User: How can a minibinder grip a site where greasy side chains lie among charged ones? The target is a putative Zn-dependent protease from Pseudomonadota.

Target sequence: MNDDMLDRLRAQTGGVRDGALLRFSIANTLLGLSRYAEAADEFREALRFDPTYSAAWKLLGKALLAANDEPGAAAAWTSGIEAAVRRGDKQAEKEMTVFLRRLPGQ

Starting binder: MKEAQKEVKKMFKEFEEVKKKIPKDEQKELIEYIFIIFHNATDAEILRDMPDPMIEELKKVRKEISDDLKELGKVVDDFIEFLEKLEKKLNQ

A model of the two together, with the target as the first chain:
């Protein structure tokens, strides 16, 4: 994925394709480019569209940690665990519990 | 998931070959959206965690594919079928 594709995806925000998967895709592209703060913003947008996307909670926390925002990462994984419990997603719950426990001060 | 990831990469190559045959201005935004769904699916963790969202969006996309783009329709149909089989397997 390159900057040209990112620009084309961003141009689709606000239109008929805008939604949880589009925002997740933009965020994941930014994450792969090491643009962590921007990735976090777009993961939050994906979660506003659909707060049950466990992958988006998991990667939001990873992006925030990579951006040196430890409290943000902890908040993301805490919220992600709550969402995973509500939907019965045991795997996502376990993964984010491990991530949360690995943080200093947790 | 290694086997599933290999299959997605194979289907993605098929999609890219079909895309080359399509005039660049025909359904450009739709085809770019299909590209990104395939690209997401090549990541094993995303493929495991998000098959349902991808299926949902691909079914919407399938309805928008022009009737004259038969090969593209088939590639998307095959991808949906693969994801549905994968989702069923993961929920066992």
């Amino acid at each position: 994925m390159n900057d040209d594709m990112l620009d084309r995806l961003r141009a689709q925000t606000g239109g008929v394709r805008d939604g949880a998967l589009l925002r997740f895709s933009i965020a994941n592209t930014l994450l792969g480019l090491s643009r962590y703060a921007e990735a976090a913003d777009e993961f939050r947008e994906a979660l506003r569209f659909d707060p049950t996307y466990s992958a988006a909670w998991k990667l939001l926390g990873k992006a925030l940690l990579a951006a040196n925002d430890e409290p943000g990462a902890a908040a993301a994984w805490t919220s992600g665990i709550e969402a995973a419990v509500r939907r019965g997603d045991k795997q996502a719950e376990k993964e984010m519990t491990v991530f949360l426990r690995r943080l200093p001060g947790q | 998931m290694k086997e599933a990831q290999k299959e997605v990469k194979k289907m993605f190559k098929e999609f890219e070959e079909v895309k080359k045959k399509i005039p660049k201005d025909e359904q450009k935004e739709l085809i770019e959206y299909i590209f990104i769904i395939f690209h997401n699916a090549t990541d094993a963790e995303i493929l495991r965690d998000m098959p349902d969202p991808m299926i949902e969006e691909l079914k919407k996309v399938r309805k928008e594919i022009s009737d004259d783009l038969k090969e593209l329709g088939k590639v998307v149909d095959d991808f949906i079928e693969f994801l549905e089989k994968l989702e069923k397997k993961l929920n066992q």

Expert: It must cover exposed leucines, methionines and aromatic rings while offering partners to nearby arginines and lysines. All structures and binding outcomes here are computed predictions, not measurements. Each mutant is built on the reference, the best design so far, and substitutions always refer to the binder.

User: What happens with p.Glu29Asp and p.Glu64Val?

Expert: They give a predicted loss. Asp29 gains a backbone hydrogen bond with target Gln12, but Val64 cannot keep the salt bridge to target Arg17, which may matter more.

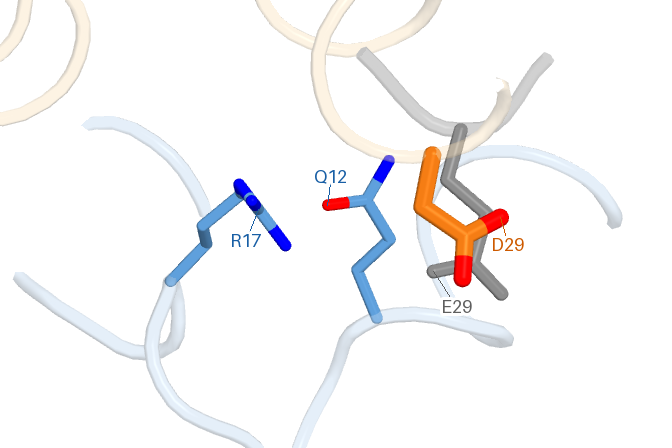
Substitution p.Glu29Asp near target Gln12 and Arg17, with the old side chain gray, the new orange and target residues blue. These views use one predicted model apiece and draw its polar contacts as dashes; the text follows the consensus of the predictions, so the two can differ.

User: And p.Leu30Ser with p.Glu45Phe?

Expert: Predicted binding is about unchanged, so the reference stays. Position 45 trades salt bridges to target Lys58 and Lys62 for packing against Ala55, Lys58 and Leu59, perhaps an even exchange. Either residue at 30 only grazes target Arg17.

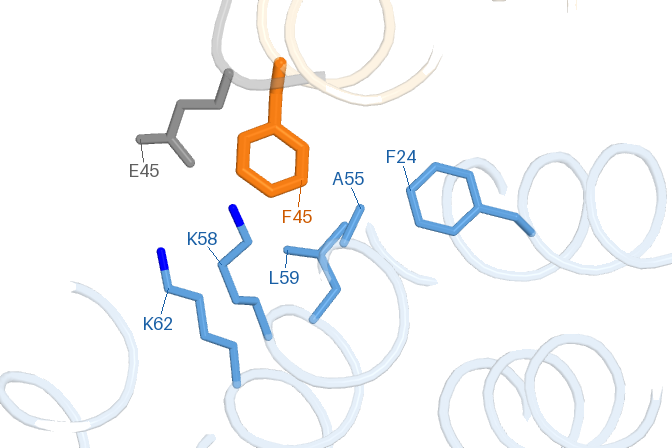
Substitution p.Glu45Phe near target Ala55, Lys58, Leu59 and Lys62.

User: What about p.Glu29Lys, p.Glu32Ile, p.Pro53Ala and p.Glu64Gln?

Expert: This mutant is predicted to bind far more weakly. It cannot be placed reliably, so its contacts are unknown. Removing the acids that pair with target Arg8 and Arg17 is a plausible cause.

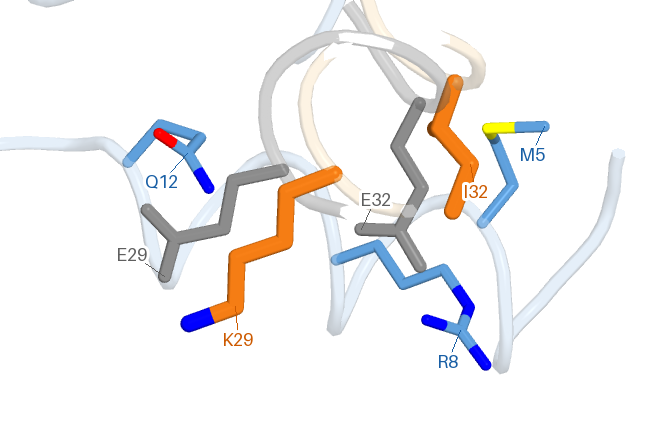
Substitutions p.Glu32Ile and p.Glu29Lys near target Met5, Arg8 and Gln12.

User: What does p.Ile37Gly do?

Expert: It is predicted to diminish binding greatly, leaving no dependable bound arrangement. Glycine removes the side chain resting against target Leu21 and may also loosen the binder's second helix.

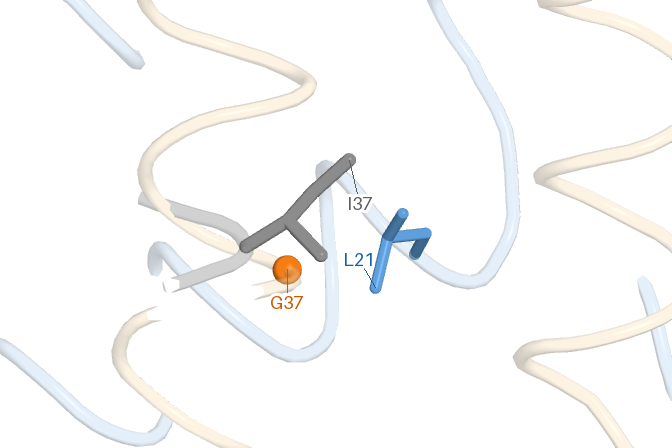
Substitution p.Ile37Gly beside target Leu21.

User: How about p.Met50Gln with p.Pro53Ile?

Expert: The pair brings a predicted gain and enters the reference. In a binder loop, Gln50 keeps methionine's contacts with target Phe24 and Tyr53, loses Ala55, and hydrogen-bonds to that tyrosine. Binder Ile53 touches the same tyrosine, as proline does, but also reaches target Leu21. Either substitution could be responsible.

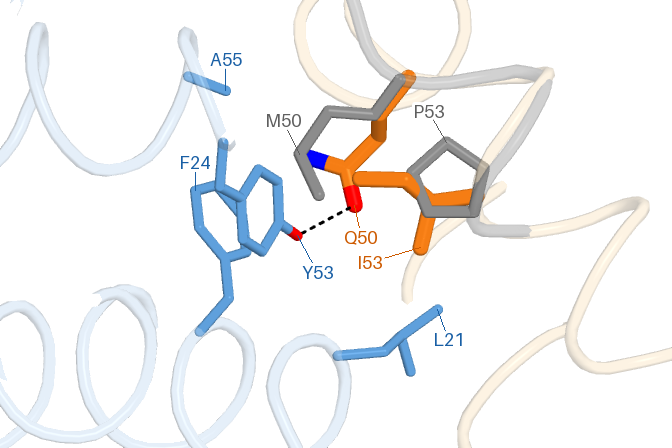
Substitutions p.Met50Gln and p.Pro53Ile near target Leu21, Phe24 and Tyr53.

User: And p.Phe35Tyr?

Expert: Predicted binding holds level, and it is not kept. Both rings lie against target Met5 and Arg8, so the hydroxyl seems to add little.

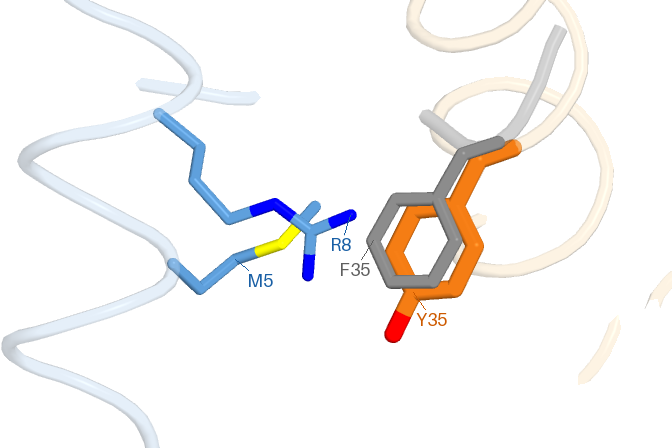
Substitution p.Phe35Tyr near target Met5 and Arg8.

User: What follows from p.Tyr33Asp and p.Ile36Val?

Expert: A large predicted loss follows, with no trustworthy placement. In the reference, Tyr33 covers target Arg17 and Leu21, while Ile36 meets target Leu9. Shrinking both probably strips away nonpolar contact.

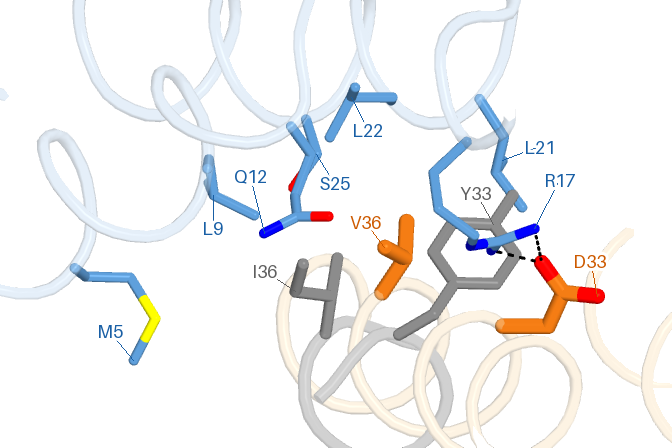
Substitutions p.Ile36Val and p.Tyr33Asp near target Leu9, Arg17 and Leu21.

User: What about p.Ala44Pro?

Expert: There is essentially no predicted change, and alanine stays. Neither residue makes lasting contact with the target.

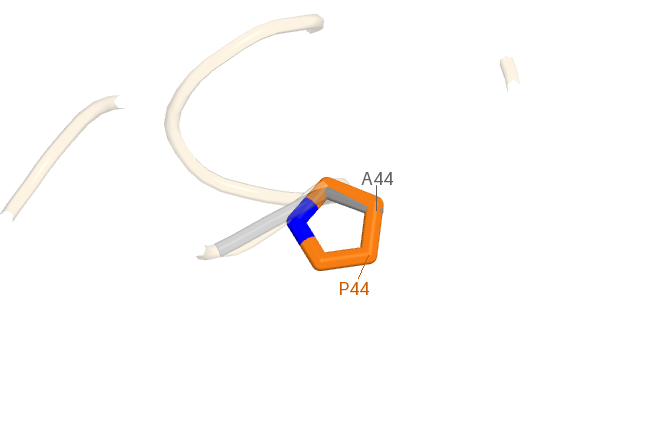
Substitution p.Ala44Pro, with no target residue close enough to draw.

User: And p.Glu32Asp?

Expert: It is predicted to boost binding greatly, making this mutant the reference. Asp32 keeps the salt bridge to target Arg8 and now nestles against both that arginine and target Met5. The shorter acid may allow a snugger fit, as binder Tyr33 also gains target Leu22 and binder Ile36 gains target Met1.

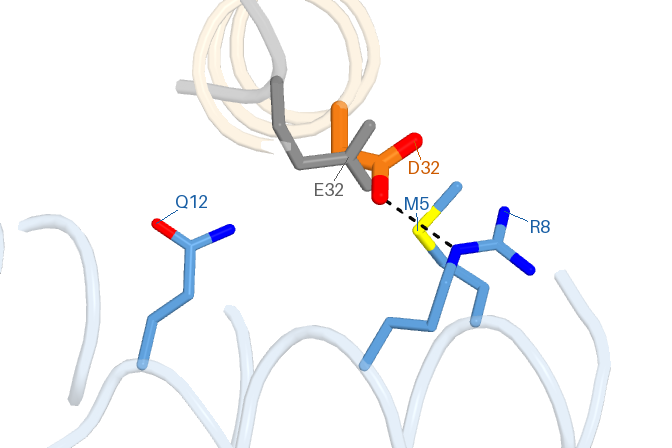
Substitution p.Glu32Asp near target Met5, Arg8 and Gln12.

User: How do p.Asp25Asn, p.Glu29Gly, p.Ile36Val and p.Asn40Ile fare?

Expert: They produce a large predicted loss. Val36 loses target Met1, Ile40 replaces a hydrogen bond to target Ser25 with packing, and binder Gln50 loses its hydrogen bond to target Tyr53. Gly29 retains the backbone bond with target Gln12, and binder position 25 stays off the interface. No single cause is isolated.

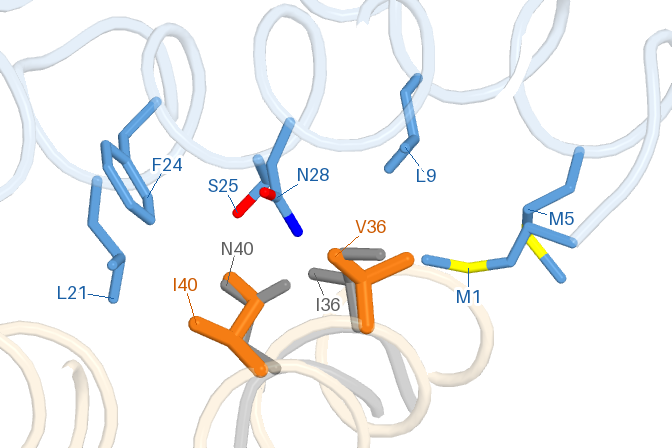
Substitutions p.Ile36Val and p.Asn40Ile near target Met1, Leu9, Phe24 and Ser25.

User: What about p.Glu29Asp with p.Glu64Tyr?

Expert: The mutant is predicted to bind much more weakly. Asp29 preserves the contacts with target Gln12, which points toward the lost salt bridge between binder Glu64 and target Arg17.

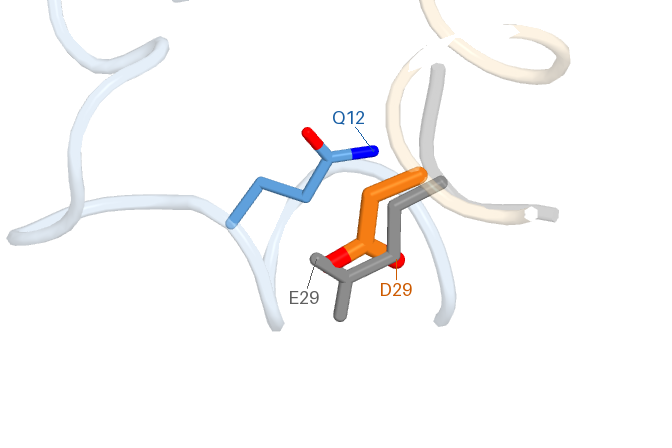
Substitution p.Glu29Asp beside target Gln12.

User: And p.Tyr33Trp, p.Phe35Ile, p.Ile36Val and p.Ile46Val?

Expert: Together they are predicted to diminish binding sharply. Trp33 and Val46 keep their predecessors' partners, but Ile35 only brushes target Met5, and Val36 loses target Met1 and Ser25. Thinner packing may be responsible, along with binder Glu29 leaving target Gln12 for Arg17.

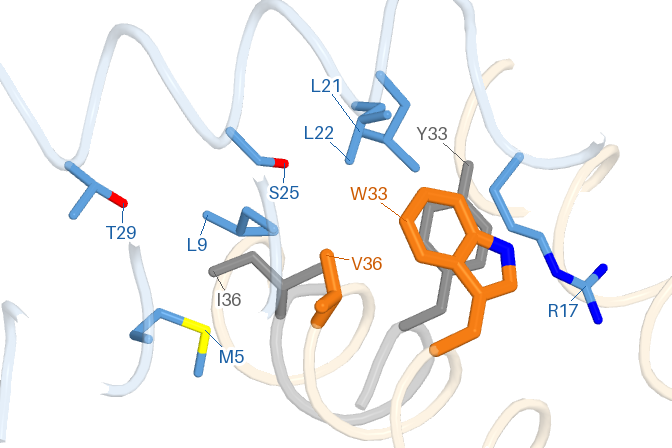
Substitutions p.Tyr33Trp and p.Ile36Val near target Leu9, Arg17, Leu21 and Leu22.

User: What does p.Phe35Tyr do now that Asp32 is present?

Expert: Predicted binding is much the same, so the reference stands. Tyrosine reaches target Met1 as well as Met5, without evident benefit.

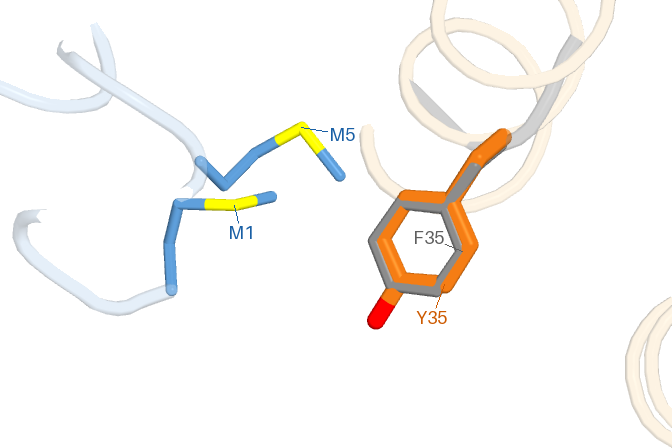
Substitution p.Phe35Tyr near target Met1 and Met5.

User: How about p.Ile53Glu?

Expert: That causes a large predicted loss. Glutamate still touches target Tyr53 but loses Leu21 and sits near target Asp50, suggesting charge repulsion on top of poorer packing.

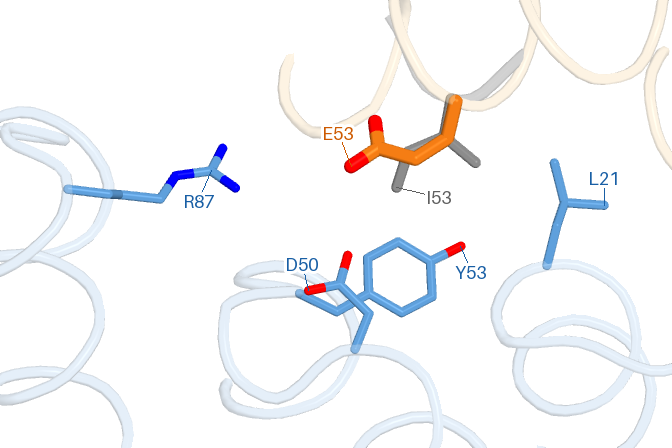
Substitution p.Ile53Glu near target Leu21, Asp50 and Tyr53.

User: And p.Asn40Phe, p.Arg48Glu, p.Gln50Asn and p.Ile53Glu?

Expert: This mutant is predicted to bind more weakly. Position 48 loses its salt bridge to target Glu95, and Glu53 again approaches target Asp50, while binder Asn50 keeps glutamine's contacts. Phe40 exchanges a hydrogen bond for packing against target Met5, Leu9 and Ser25, possibly offsetting some of the cost.

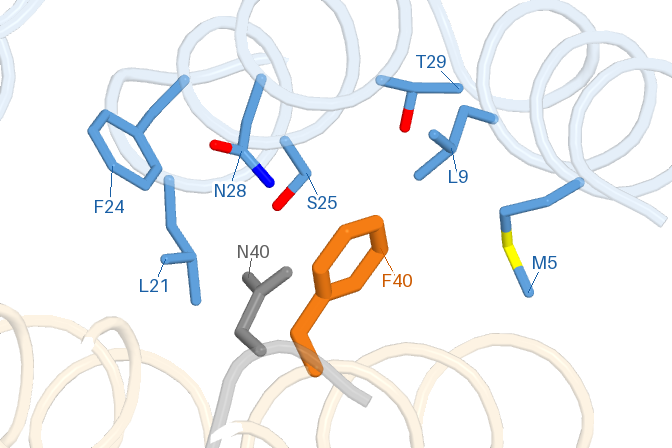
Substitution p.Asn40Phe near target Met5, Leu9 and Ser25.

User: What about p.Met11Leu, p.Phe35Tyr, p.Val61Leu and p.Leu69Glu?

Expert: The mutant is predicted to bind more tightly, and all four enter the reference. Tyr35 adds target Met1, Leu61 just reaches target Arg17, and positions 11 and 69 remain off the interface. Binder Glu29 gains a salt bridge to that arginine, while binder Tyr33 and Asn40 hydrogen-bond to the target's Leu22 backbone and Asn28, respectively. Since Tyr35 alone is neutral, the others probably contribute, though their own contacts do not show how.

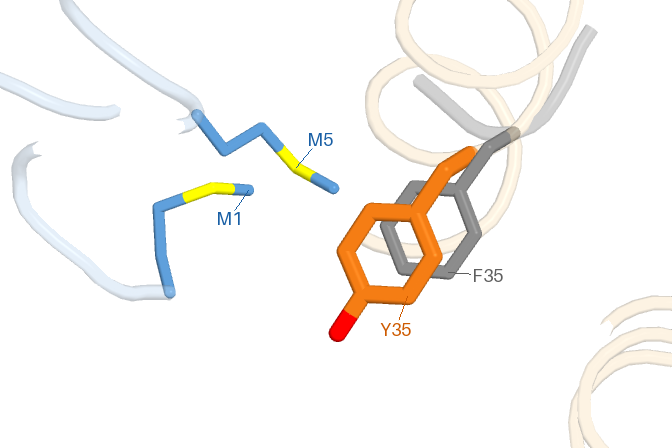
Substitution p.Phe35Tyr beside target Met1 and Met5.

User: How do p.Asn40Leu and p.Ile53Glu fare?

Expert: The result is a predicted loss. Leu40 lies against target Phe24, Ser25 and Asn28 but forfeits the hydrogen bond. Glu53 loses target Leu21 and nears target Asp50, which could alone explain the decline.

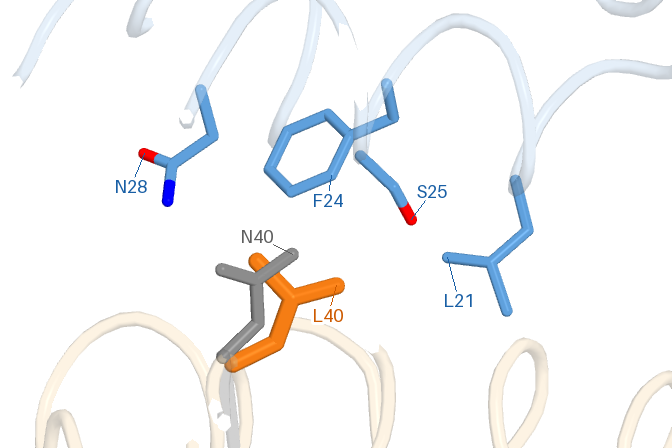
Substitution p.Asn40Leu near target Phe24, Ser25 and Asn28.

User: And p.Leu30Ile, p.Tyr35Trp, p.Ile36Gly and p.Glu64Asp?

Expert: They are predicted to diminish binding greatly. Gly36 gives up target Met1 and Leu9, and Trp35 also loses that methionine. Ile30 now leans on target Arg17 and Asp64 keeps its salt bridge, so the gap at 36 is the likeliest cause.

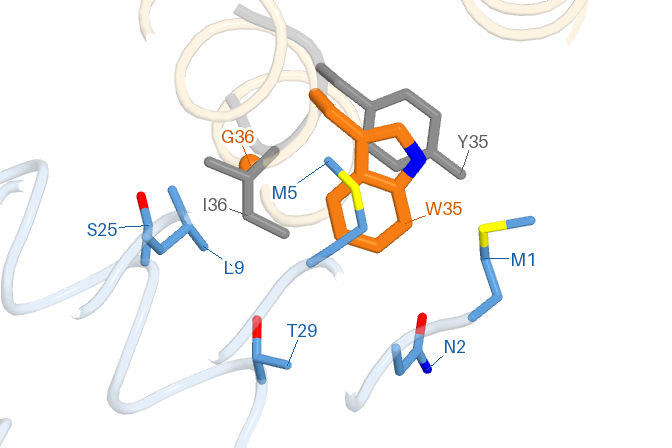
Substitutions p.Ile36Gly and p.Tyr35Trp near target Met1, Met5, Leu9 and Ser25.

User: Which design is best overall?

Expert: The current reference, which is predicted to bind far more tightly than the start. It carries p.Met11Leu, p.Glu32Asp, p.Phe35Tyr, p.Met50Gln, p.Pro53Ile, p.Val61Leu and p.Leu69Glu.

Final binder: MKEAQKEVKKLFKEFEEVKKKIPKDEQKELIDYIYIIFHNATDAEILRDQPDIMIEELKKLRKEISDDEKELGKVVDDFIEFLEKLEKKLNQ

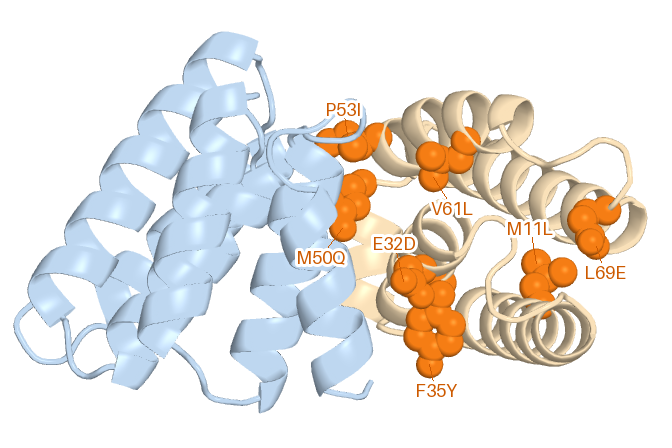
The whole final complex, with the target pale blue, the binder pale orange and side chains that differ from the start as orange spheres.

User: So what does this target want from a binder?

Expert: The predictions favor a nonpolar center edged with well-placed acids. Single substitutions give the clearest evidence: a short acid at binder position 32 for target Arg8, isoleucine at 37 for target Leu21, and a hydrophobic residue at 53 spanning target Leu21 and Tyr53.

Combined substitutions suggest keeping an aromatic ring at 33, a full-sized isoleucine at 36 against target Leu9, hydrogen-bonding amides at 40 and 50, and an acid at 64 for target Arg17. Position 35 accepts phenylalanine or tyrosine, and 44 and 45 appear tolerant.

The predictions disfavor glycine or smaller side chains at 33, 36 and 37, removal of the acids facing the target's arginines, and a negative charge at 53 beside target Asp50.